The starting design is an antibody Fv modelled against an SCP2 sterol-binding domain-containing protein from Chloroflexota, with loops from both variable domains resting on a largely hydrophobic patch. All structures and binding effects described here are computational predictions, not measurements.

Target sequence: MPIPDTAKEIIEAMPRAFQPEKAQGLRATYQLELSGEGGGTWVMEIADGRCQVREGRADAPDGTLTMAASDYVALAKGELDVMGAFMSGRIQFQGDLGLAAKLPSLFKR

Starting design: VH: QVQLVQSGAEVKKPGASVKVSCKAFGYNLTNNLIHWVRQAPGQGLEWVGWIFFFDGTTNYAQKFQGRVTMTRDTSISTAYMELSRLRSDDTAVYYCARLVLFRRGLDIWGQGTMVTVSS VL: DIQMTQSPSSVSASVGDRVTIACRASESIGNNLNWYQQRPGKAPQLLIYAASRLQSGVPSRFSGSGSGTDFTLTINSLQPEDFATYYCQQLYTSTSTFGGGTKLEIK

Modelled complex:
């Protein structure tokens, strides 16, 4: 199945790509802030082996991920150098870095 | 106020290994990468690799794959670079430098450690 | 790996001169270009990050410009302490690279 071309479609598909076995014990609310064309604001909630997404803002997210929507699409397609993006500030994360470090493993590519 | 202090100069024979330390004072390195950069006498800067202090993830320049190992000890805010099977062309000053995530530059450098490889 | 090419390799100038140093990336790096100054016998020091942003404590006579593949460091009204070697660095990918350096010598 091809990876969608828009950030919205990718984010809405994340619950289907979620790997509960990789998230044992994880309870976290992630705020996604995507800028530029195709951007927007989403909340991803992980708890009890489940992943849910919705548009909007969380009152007190455990972590906030900020990046361009185009970079998010590249990330999903395996085309983004993640550590290069962190080092250059193209990806920013506010909160416990442990939560950011877990994100890639939680979802099937 | 933030300082990176490196271990002292080393003289080694070909085939040996060297381990250089880089200790941070006045700062917690948790959200930082430590880059290692070397400079042979009279030459430019050559990137060796980095270690992400948070989780110990490393990335090395292709030239050094298989010969370099970067580690860290979070309890003493210290990063290490070990280079094995030394050759005379590994003679250089080895610098550590920090990258604060989202700050976009190597803003604090250690004083450098001279490693001399001679028979 | 992204190759960084600096020019010229050396330049002679006098105090008070304006000097321009070029750096070219082998592929687009956006604004992810840093400039460093290295005085003889000393560690490099960050001058400019994100192509054009001045590091704290760096005199305003230094400026950077460019994006994509072509970048410039400009030093207005050279001072005696500016005679040093200058390096560009891409920090766009996880495999960072430096330019070959430009030595600025007193005429």
């Amino acid at each position: 199945m091809p990876i969608p071309d828009t950030a919205k479609e990718i984010i809405e598909a994340m619950p289907r790509a979620f790997q509960p076995e990789k998230a044992q014990g994880l309870r976290a609310t992630y705020q996604l802030e995507l800028s530029g064309e195709g951007g927007g604001t989403w909340v991803m909630e992980i708890a009890d082996g489940r992943c849910q997404v919705r548009e909007g803002r969380a009152d007190a997210p455990d972590g906030t991920l900020t990046m361009a929507a185009s970079d998010y699409v590249a990330l999903a397609k395996g085309e983004l150098d993640v550590m290069g993006a962190f080092m250059s500030g193209r990806i920013q994360f506010q909160g416990d870095l442990g939560l950011a470090a877990k994100l890639p493993s939680l979802f099937k590519r | 106020q933030v300082q990176l202090v490196q271990s002292g100069a080393e003289v080694k024979k070909p085939g040996a290994s060297v381990k250089v330390s880089c200790k941070a004072f006045g700062y917690n390195l948790t959200n930082n990468l430590i880059h290692w950069v070397r400079q042979a006498p009279g030459q430019g800067l050559e990137w060796v690799g980095w270690i992400f202090f948070f989780d110990g993830t490393t990335n090395y320049a292709q030239k050094f794959q298989g010969r370099v190992t970067m580690t860290r000890d979070t309890s003493i805010s210290t990063a290490y670079m070990e280079l094995s099977r030394l050759r005379s062309d590994d003679t250089a000053v080895y610098y550590c430098a920090r990258l604060v995530l989202f700050r976009r530059g190597l803003d604090i450098w250690g004083q450098g450690t001279m490693v001399t490889v001679s028979s | 790996d992204i190759q960084m090419t600096q020019s010229p390799s050396s330049v002679s100038a006098s105090v008070g001169d304006r000097v321009t140093i070029a750096c070219r990336a082998s592929e687009s790096i956006g604004n992810n270009l840093n400039w460093y100054q290295q005085r003889p016998g000393k560690a490099p020091q960050l001058l400019i990050y994100a192509a054009s942003r001045l590091q704290s404590g760096v005199p305003s006579r230094f400026s950077g410009s460019g994006s994509g593949t072509d970048f410039t460091l400009t030093i207005n009204s050279l001072q005696p302490e500016d005679f040093a070697t200058y390096y560009c660095q891409q920090l766009y990918t996880s495999t960072s690279t430096f330019g070959g350096g430009t030595k600025l010598e007193i005429k």

Numbering runs sequentially along each chain and follows no antibody scheme. Binder residues are marked VH or VL, and unmarked residues belong to the target.

VH Leu33 and VH Trp50 lie against Met83 and Met87, and VH Leu99 and VL Leu91 also meet Met87. Leu97 is surrounded by VH Asn31, VH Phe52, VH Phe54 and VH Leu101, while VH Phe102 covers Phe86, Ile91, Gln92 and Phe93. Hydrogen bonds join VH Arg104 to the backbone of Ser88, the backbone of VL Tyr92 to Arg90, and VL Ser94 to Asp81. Each candidate is made from, and compared with, the best design so far, called the working design.

Predicted affinity for the VH L101Y candidate falls steeply. The leucine, in CDR-H3, sits against Phe86 and Leu97, whereas the tyrosine variant cannot be placed reliably. A larger side chain with a polar tip may suit this nonpolar spot poorly.

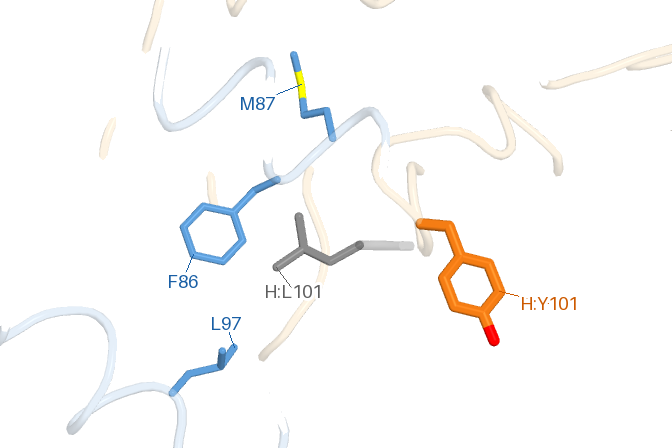
VH L101Y is overlaid on the earlier pose, with the old side chain in gray, the new one in orange and target Phe86, Met87 and Leu97 in blue. Throughout, dashed lines are the polar contacts of just the one model drawn; the text goes by what most predictions agree on, which may be fewer bonds.

With VH F54Y, modelled binding stays about where it is. This CDR-H2 ring keeps its contact with Gly98 and exchanges Leu97 for Ala101. The site appears to accommodate a hydroxyl without profiting from it, and the phenylalanine is retained.

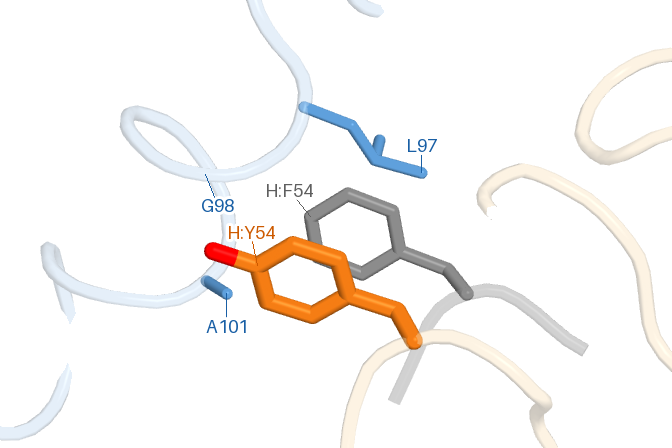
VH F54Y is shown with target Leu97, Gly98 and Ala101.

VH H35I + VH L101F is predicted to be on par with the working design. VH Ile35 only grazes Met87, as the histidine does, and VH Phe101 keeps Phe86 while shifting from Leu97 to Met83. Tolerance of this ring suggests that the hydroxyl is the difficulty with VH Tyr101, although the second change clouds the comparison. Neither change is kept.

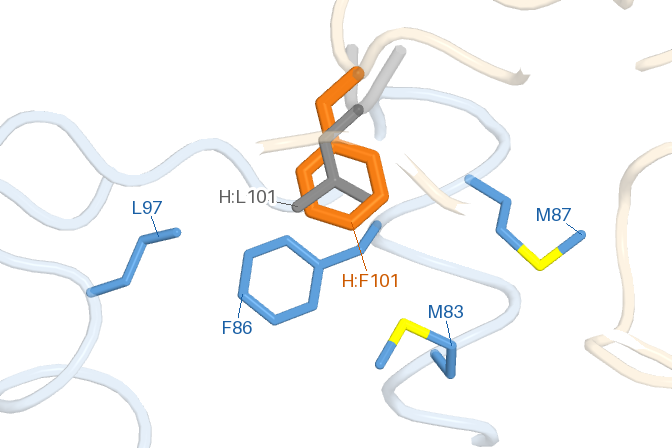
VH L101F is shown with target Met83, Phe86, Met87 and Leu97.

The VH N31L candidate is expected to engage the target less strongly than the working design. The CDR-H1 asparagine rests on Leu97. Leucine would seem a natural partner for that residue, but the variant yields no dependable pose, leaving the loss unexplained.

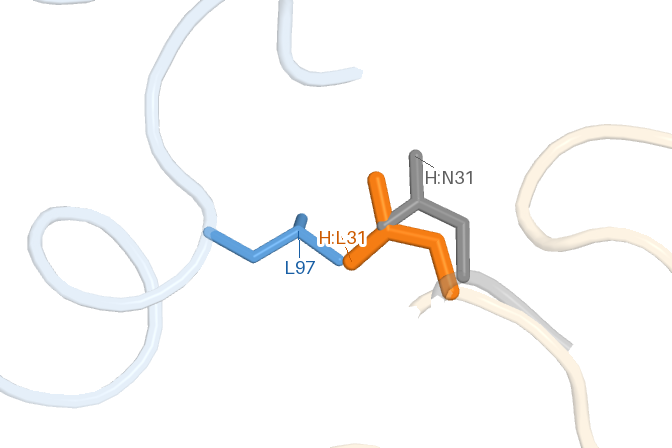
VH N31L is overlaid on the earlier pose beside target Leu97.

Computed affinity for VH F52L + VL L91A drops sharply. VH Phe52 spans Met83 and Leu97, and VL Leu91 lies against Met87. The candidate has no trustworthy pose. Both changes shrink a hydrophobic side chain and could leave the methionines less covered, but their effects cannot be separated.

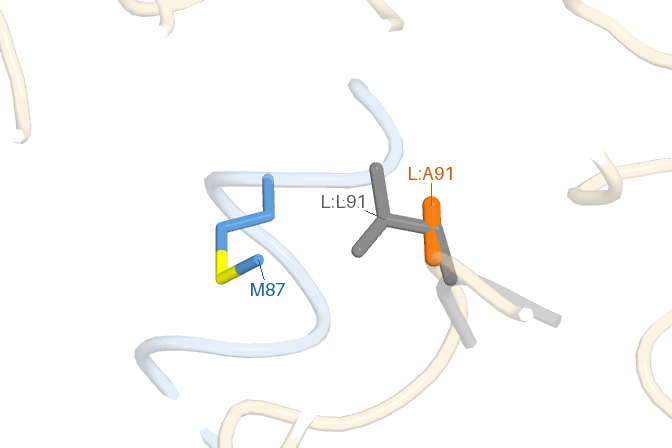
VL L91A is shown with target Met87.

With VH L106F + VL T95S, predicted binding improves. Neither the CDR-H3 nor the CDR-L3 position touches the target consistently, before or after, so direct contacts do not account for the gain. An effect on the shape of the loops is possible. Both changes enter the working design.

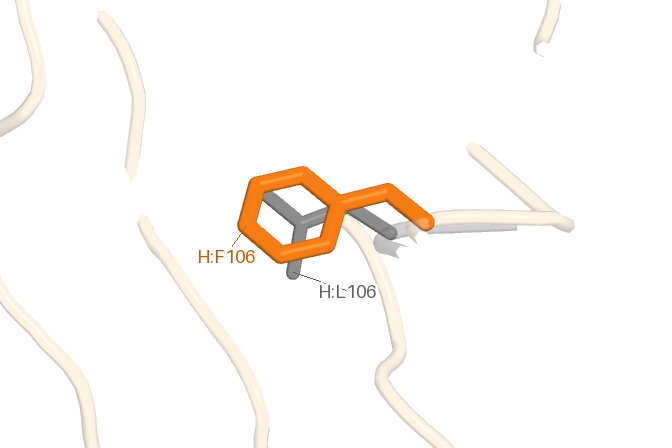
VH L106F is shown, with no target residue near enough to draw.

VH R104Q + VL Y92Q is modelled as a looser binder than the working design. VH Gln104 reproduces the arginine's contact and hydrogen bond with Ser88. VL Gln92 keeps the backbone hydrogen bond to Arg90 but lacks the tyrosine's packing against it, and VH Leu33 loses Met83. Removing an aromatic face from beside Arg90 is a plausible cost, though neither change is tested alone.

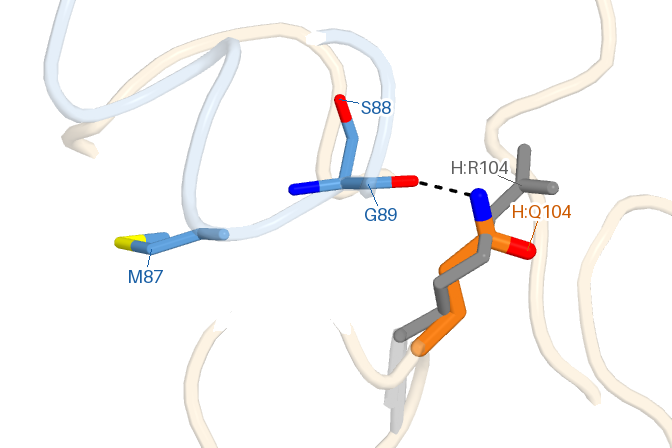
VH R104Q is shown with target Met87, Ser88 and Gly89.

The VH F54E + VL L91P candidate is predicted to engage the target far less strongly. The original residues contact Leu97 and Met87, respectively, and the variant cannot be positioned with confidence. Glutamate would bring a charge to a hydrophobic surface, and proline could distort CDR-L3. Either or both may be responsible.

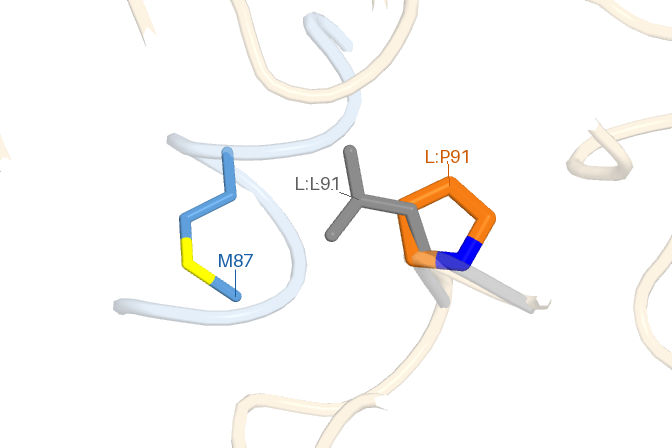
VL L91P is overlaid on the earlier pose beside target Met87.

Predicted affinity for VL S94H is much lower. The serine hydrogen-bonds to Asp81 through both its backbone and its hydroxyl, and also touches Met83. No reliable pose emerges with histidine, whose bulkier ring probably cannot reproduce this compact arrangement around the carboxylate.

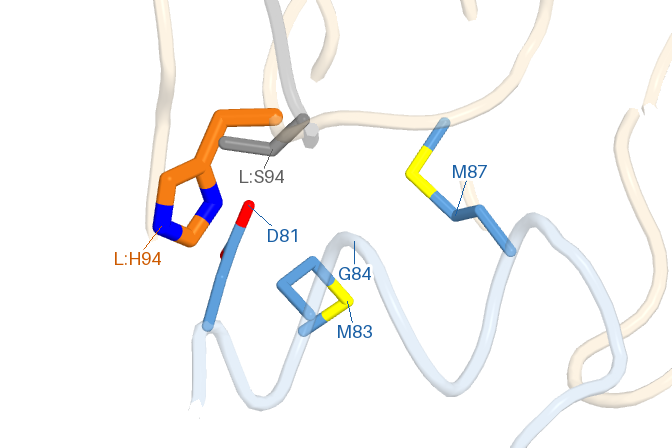
VL S94H is shown with target Asp81, Met83, Gly84 and Met87.

With VH H35F + VL N32A, computed binding strengthens. VH His35 lies against Met87 in the working design, and phenylalanine keeps that contact with a less polar ring, generally a good partner for methionine. In CDR-L1, alanine reduces the asparagine's contact with Ser88 to a light touch. VH Trp50 also loses Met87, and VH Leu101 loses Leu97. The contacts do not establish which change helps, and the pair is carried forward.

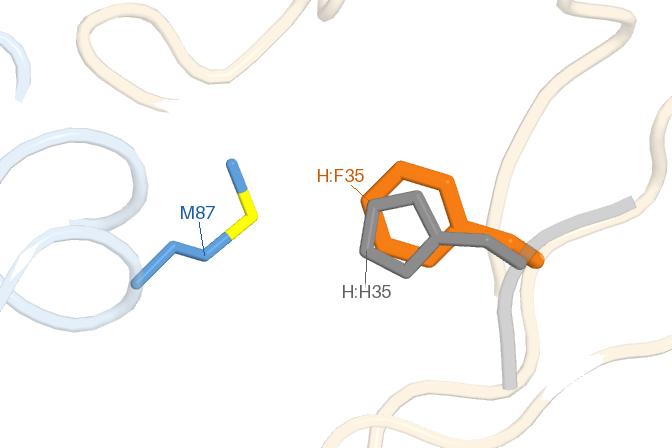
VH H35F is shown with target Met87.

VL Y92D is predicted to bind more loosely than the working design. Aspartate preserves the backbone hydrogen bond to Arg90 and replaces the ring's packing with a salt bridge, while VL Ser94 loses Met83. The charge pair apparently does not repay the lost packing and the cost of stripping water from a carboxylate.

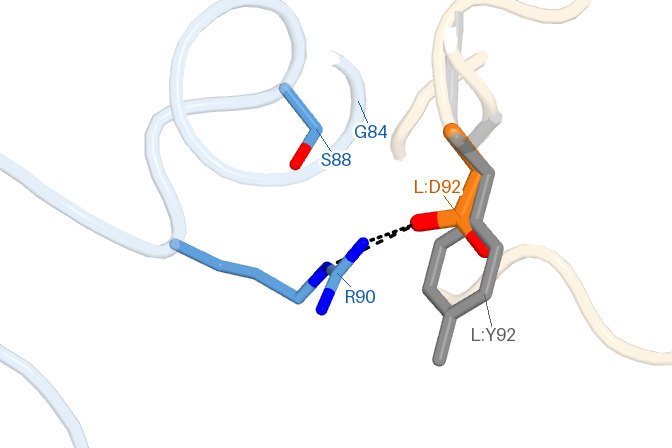
VL Y92D is shown with target Gly84, Ser88 and Arg90.

The VH D55N candidate is expected to engage the target about as strongly as the working design. Neither residue makes a lasting target contact from this CDR-H2 position, consistent with its charge mattering little. The aspartate stays.

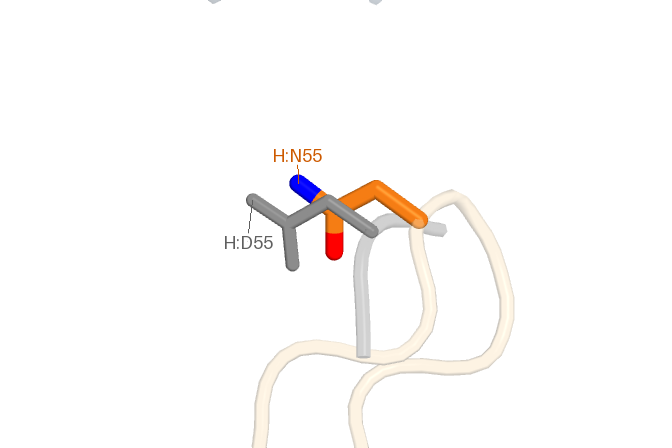
VH D55N is shown, with no target residue in drawing range.

Modelled affinity for VH F35D + VL Y92W is essentially unchanged. VH Asp35 gives up Met87, while VL Trp92 maintains both the packing and the backbone hydrogen bond with Arg90. VH Arg104 loses a contact with Gly89. Both changes may be tolerated, or one may offset the other, so the ring of VH Phe35 cannot be called essential. Neither is adopted.

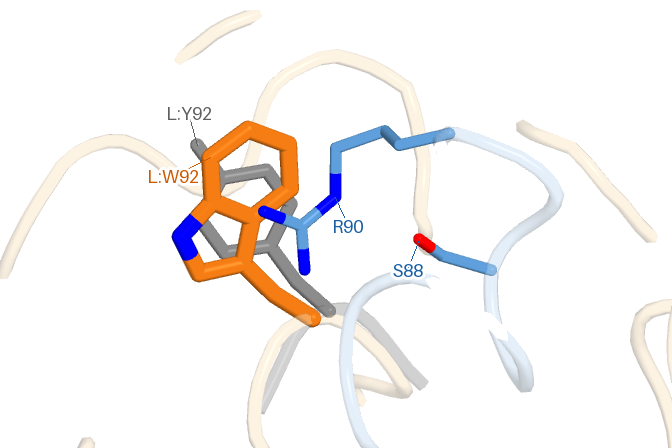
VL Y92W is shown with target Ser88 and Arg90.

When VH N31L is made in the current working design, predicted binding stays put. Leucine meets Leu97 as asparagine does. VH Phe102 gains Leu97 as VH Phe54 loses it, and VL Ala32 settles against Ser88. The contrast with the earlier loss suggests that the effect depends on the surrounding sequence. The asparagine is retained.

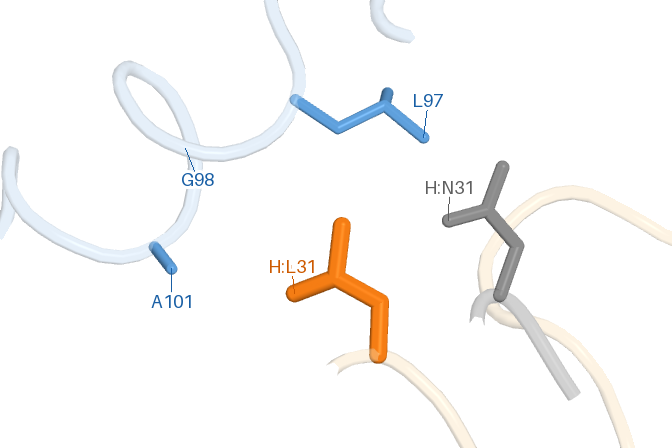
VH N31L is shown with target Leu97, Gly98 and Ala101.

VH F102N + VL S94Y is computed to be a far looser binder. VH Asn102 keeps Gln92 and hydrogen-bonds to the backbone of Phe93, but surrenders the ring's packing against Phe86, Ile91 and Phe93. VL Tyr94 rests on Asp81 and retains the backbone hydrogen bond, while losing the side-chain bond and the Met83 contact. VH Leu101 regains Leu97. The lost hydrophobic cover and the reduced bonding to Asp81 could each contribute.

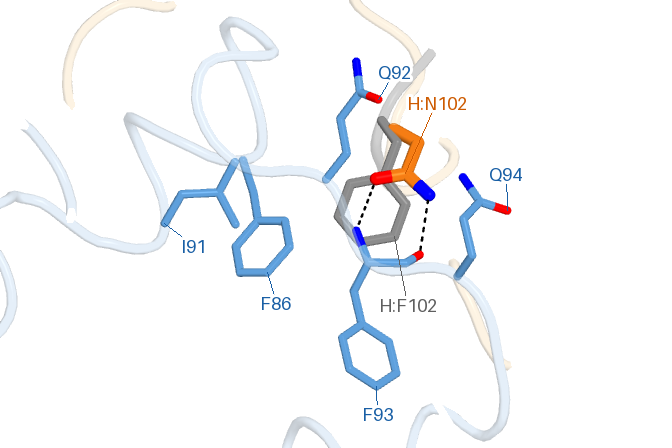
VH F102N is shown with target Phe86, Ile91, Gln92, Phe93 and Gln94.

The VH L99Q + VL A32T candidate is predicted to engage the target less strongly. VH Gln99 still lies against Met87 and adds a hydrogen bond to its backbone, and VL Thr32 makes fuller contact with Ser88. VH Leu101 picks up Leu97, while VH Arg104 loses Gly89. Burying more polar side chains may cost more than the new contacts return, although neither change is isolated.

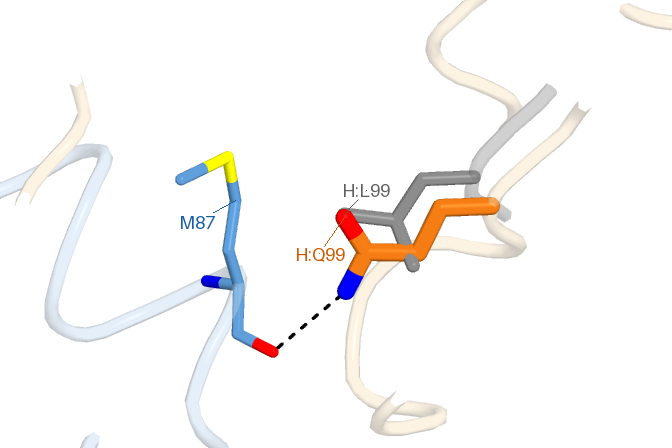
VH L99Q is shown with target Met87.

Predicted affinity for VH L99F rises. Unlike the leucine, which touches Met87, the phenylalanine has no persistent target contact. Elsewhere, VH Leu101 gains Met83, VL Ala32 closes on Ser88 and VH Arg104 loses Gly89. The benefit may therefore be indirect, with the larger ring adjusting how the neighbouring loops sit. The change joins the working design.

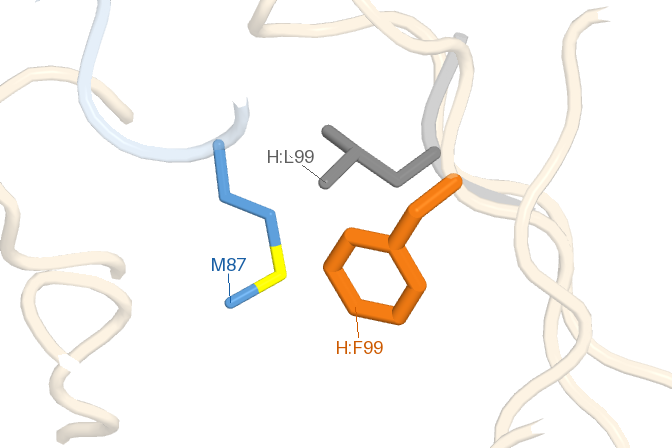
VH L99F is shown with target Met87.

With VH T57S, modelled binding holds level. This CDR-H2 position has no stable target contact with either side chain. VH Phe99 gains Met87 and VH Phe54 loses Leu97, with no evident net effect, and the threonine is kept.

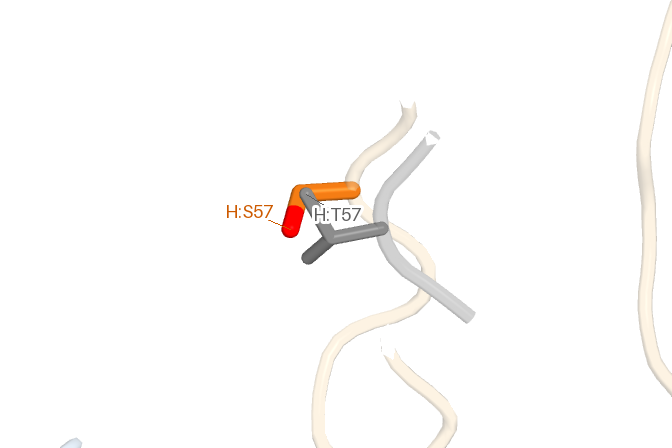
VH T57S is shown, with no target residue close enough to include.

The best design overall carries VH H35F + VH L99F + VH L106F + VL N32A + VL T95S. It is predicted to bind far better than the starting design, and its interface is modelled with moderate confidence.

Final design: VH: QVQLVQSGAEVKKPGASVKVSCKAFGYNLTNNLIFWVRQAPGQGLEWVGWIFFFDGTTNYAQKFQGRVTMTRDTSISTAYMELSRLRSDDTAVYYCARFVLFRRGFDIWGQGTMVTVSS VL: DIQMTQSPSSVSASVGDRVTIACRASESIGNALNWYQQRPGKAPQLLIYAASRLQSGVPSRFSGSGSGTDFTLTINSLQPEDFATYYCQQLYTSSSTFGGGTKLEIK

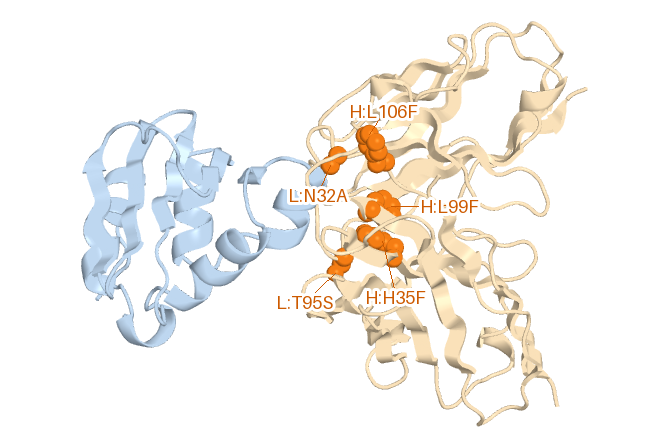
The whole final complex is shown with the target in pale blue, the binder in pale orange and the side chains that differ from the start as orange spheres.

For this target, the predictions favor hydrophobic and aromatic cover over Met83, Phe86, Met87, Phe93 and Leu97. VH Leu33, VH Phe35, VH Trp50 and VL Leu91 surround the methionines, VH Phe52 and VH Phe54 meet Leu97, and VH Leu101 and VH Phe102 cover Phe86, with the latter also reaching Phe93. The polar contacts favor a small hydrogen-bonding serine at VL 94 for Asp81 and an aromatic side chain at VL 92 against Arg90, while VH 104 supplies a donor to the backbone of Ser88. Behind these contacts, phenylalanine is favored at VH 99. The phenylalanines at VH 35 and VH 106 are supported only together with their respective partners, VL Ala32 and VL Ser95.

The predictions argue against tyrosine at VH 101, a bulky residue at VL 94 and trading the ring at VL 92 for a salt bridge. Less certainly, because the evidence comes from paired changes, they disfavor shrinking VH Phe52 or VL Leu91, proline at VL 91, and charged or amide side chains at VH 54, VH 99 and VH 102. No candidate that introduces a polar side chain with a new hydrogen bond or salt bridge improves predicted binding, so the favored course is to preserve the hydrophobic packing and the existing hydrogen bonds while refining the residues that support them.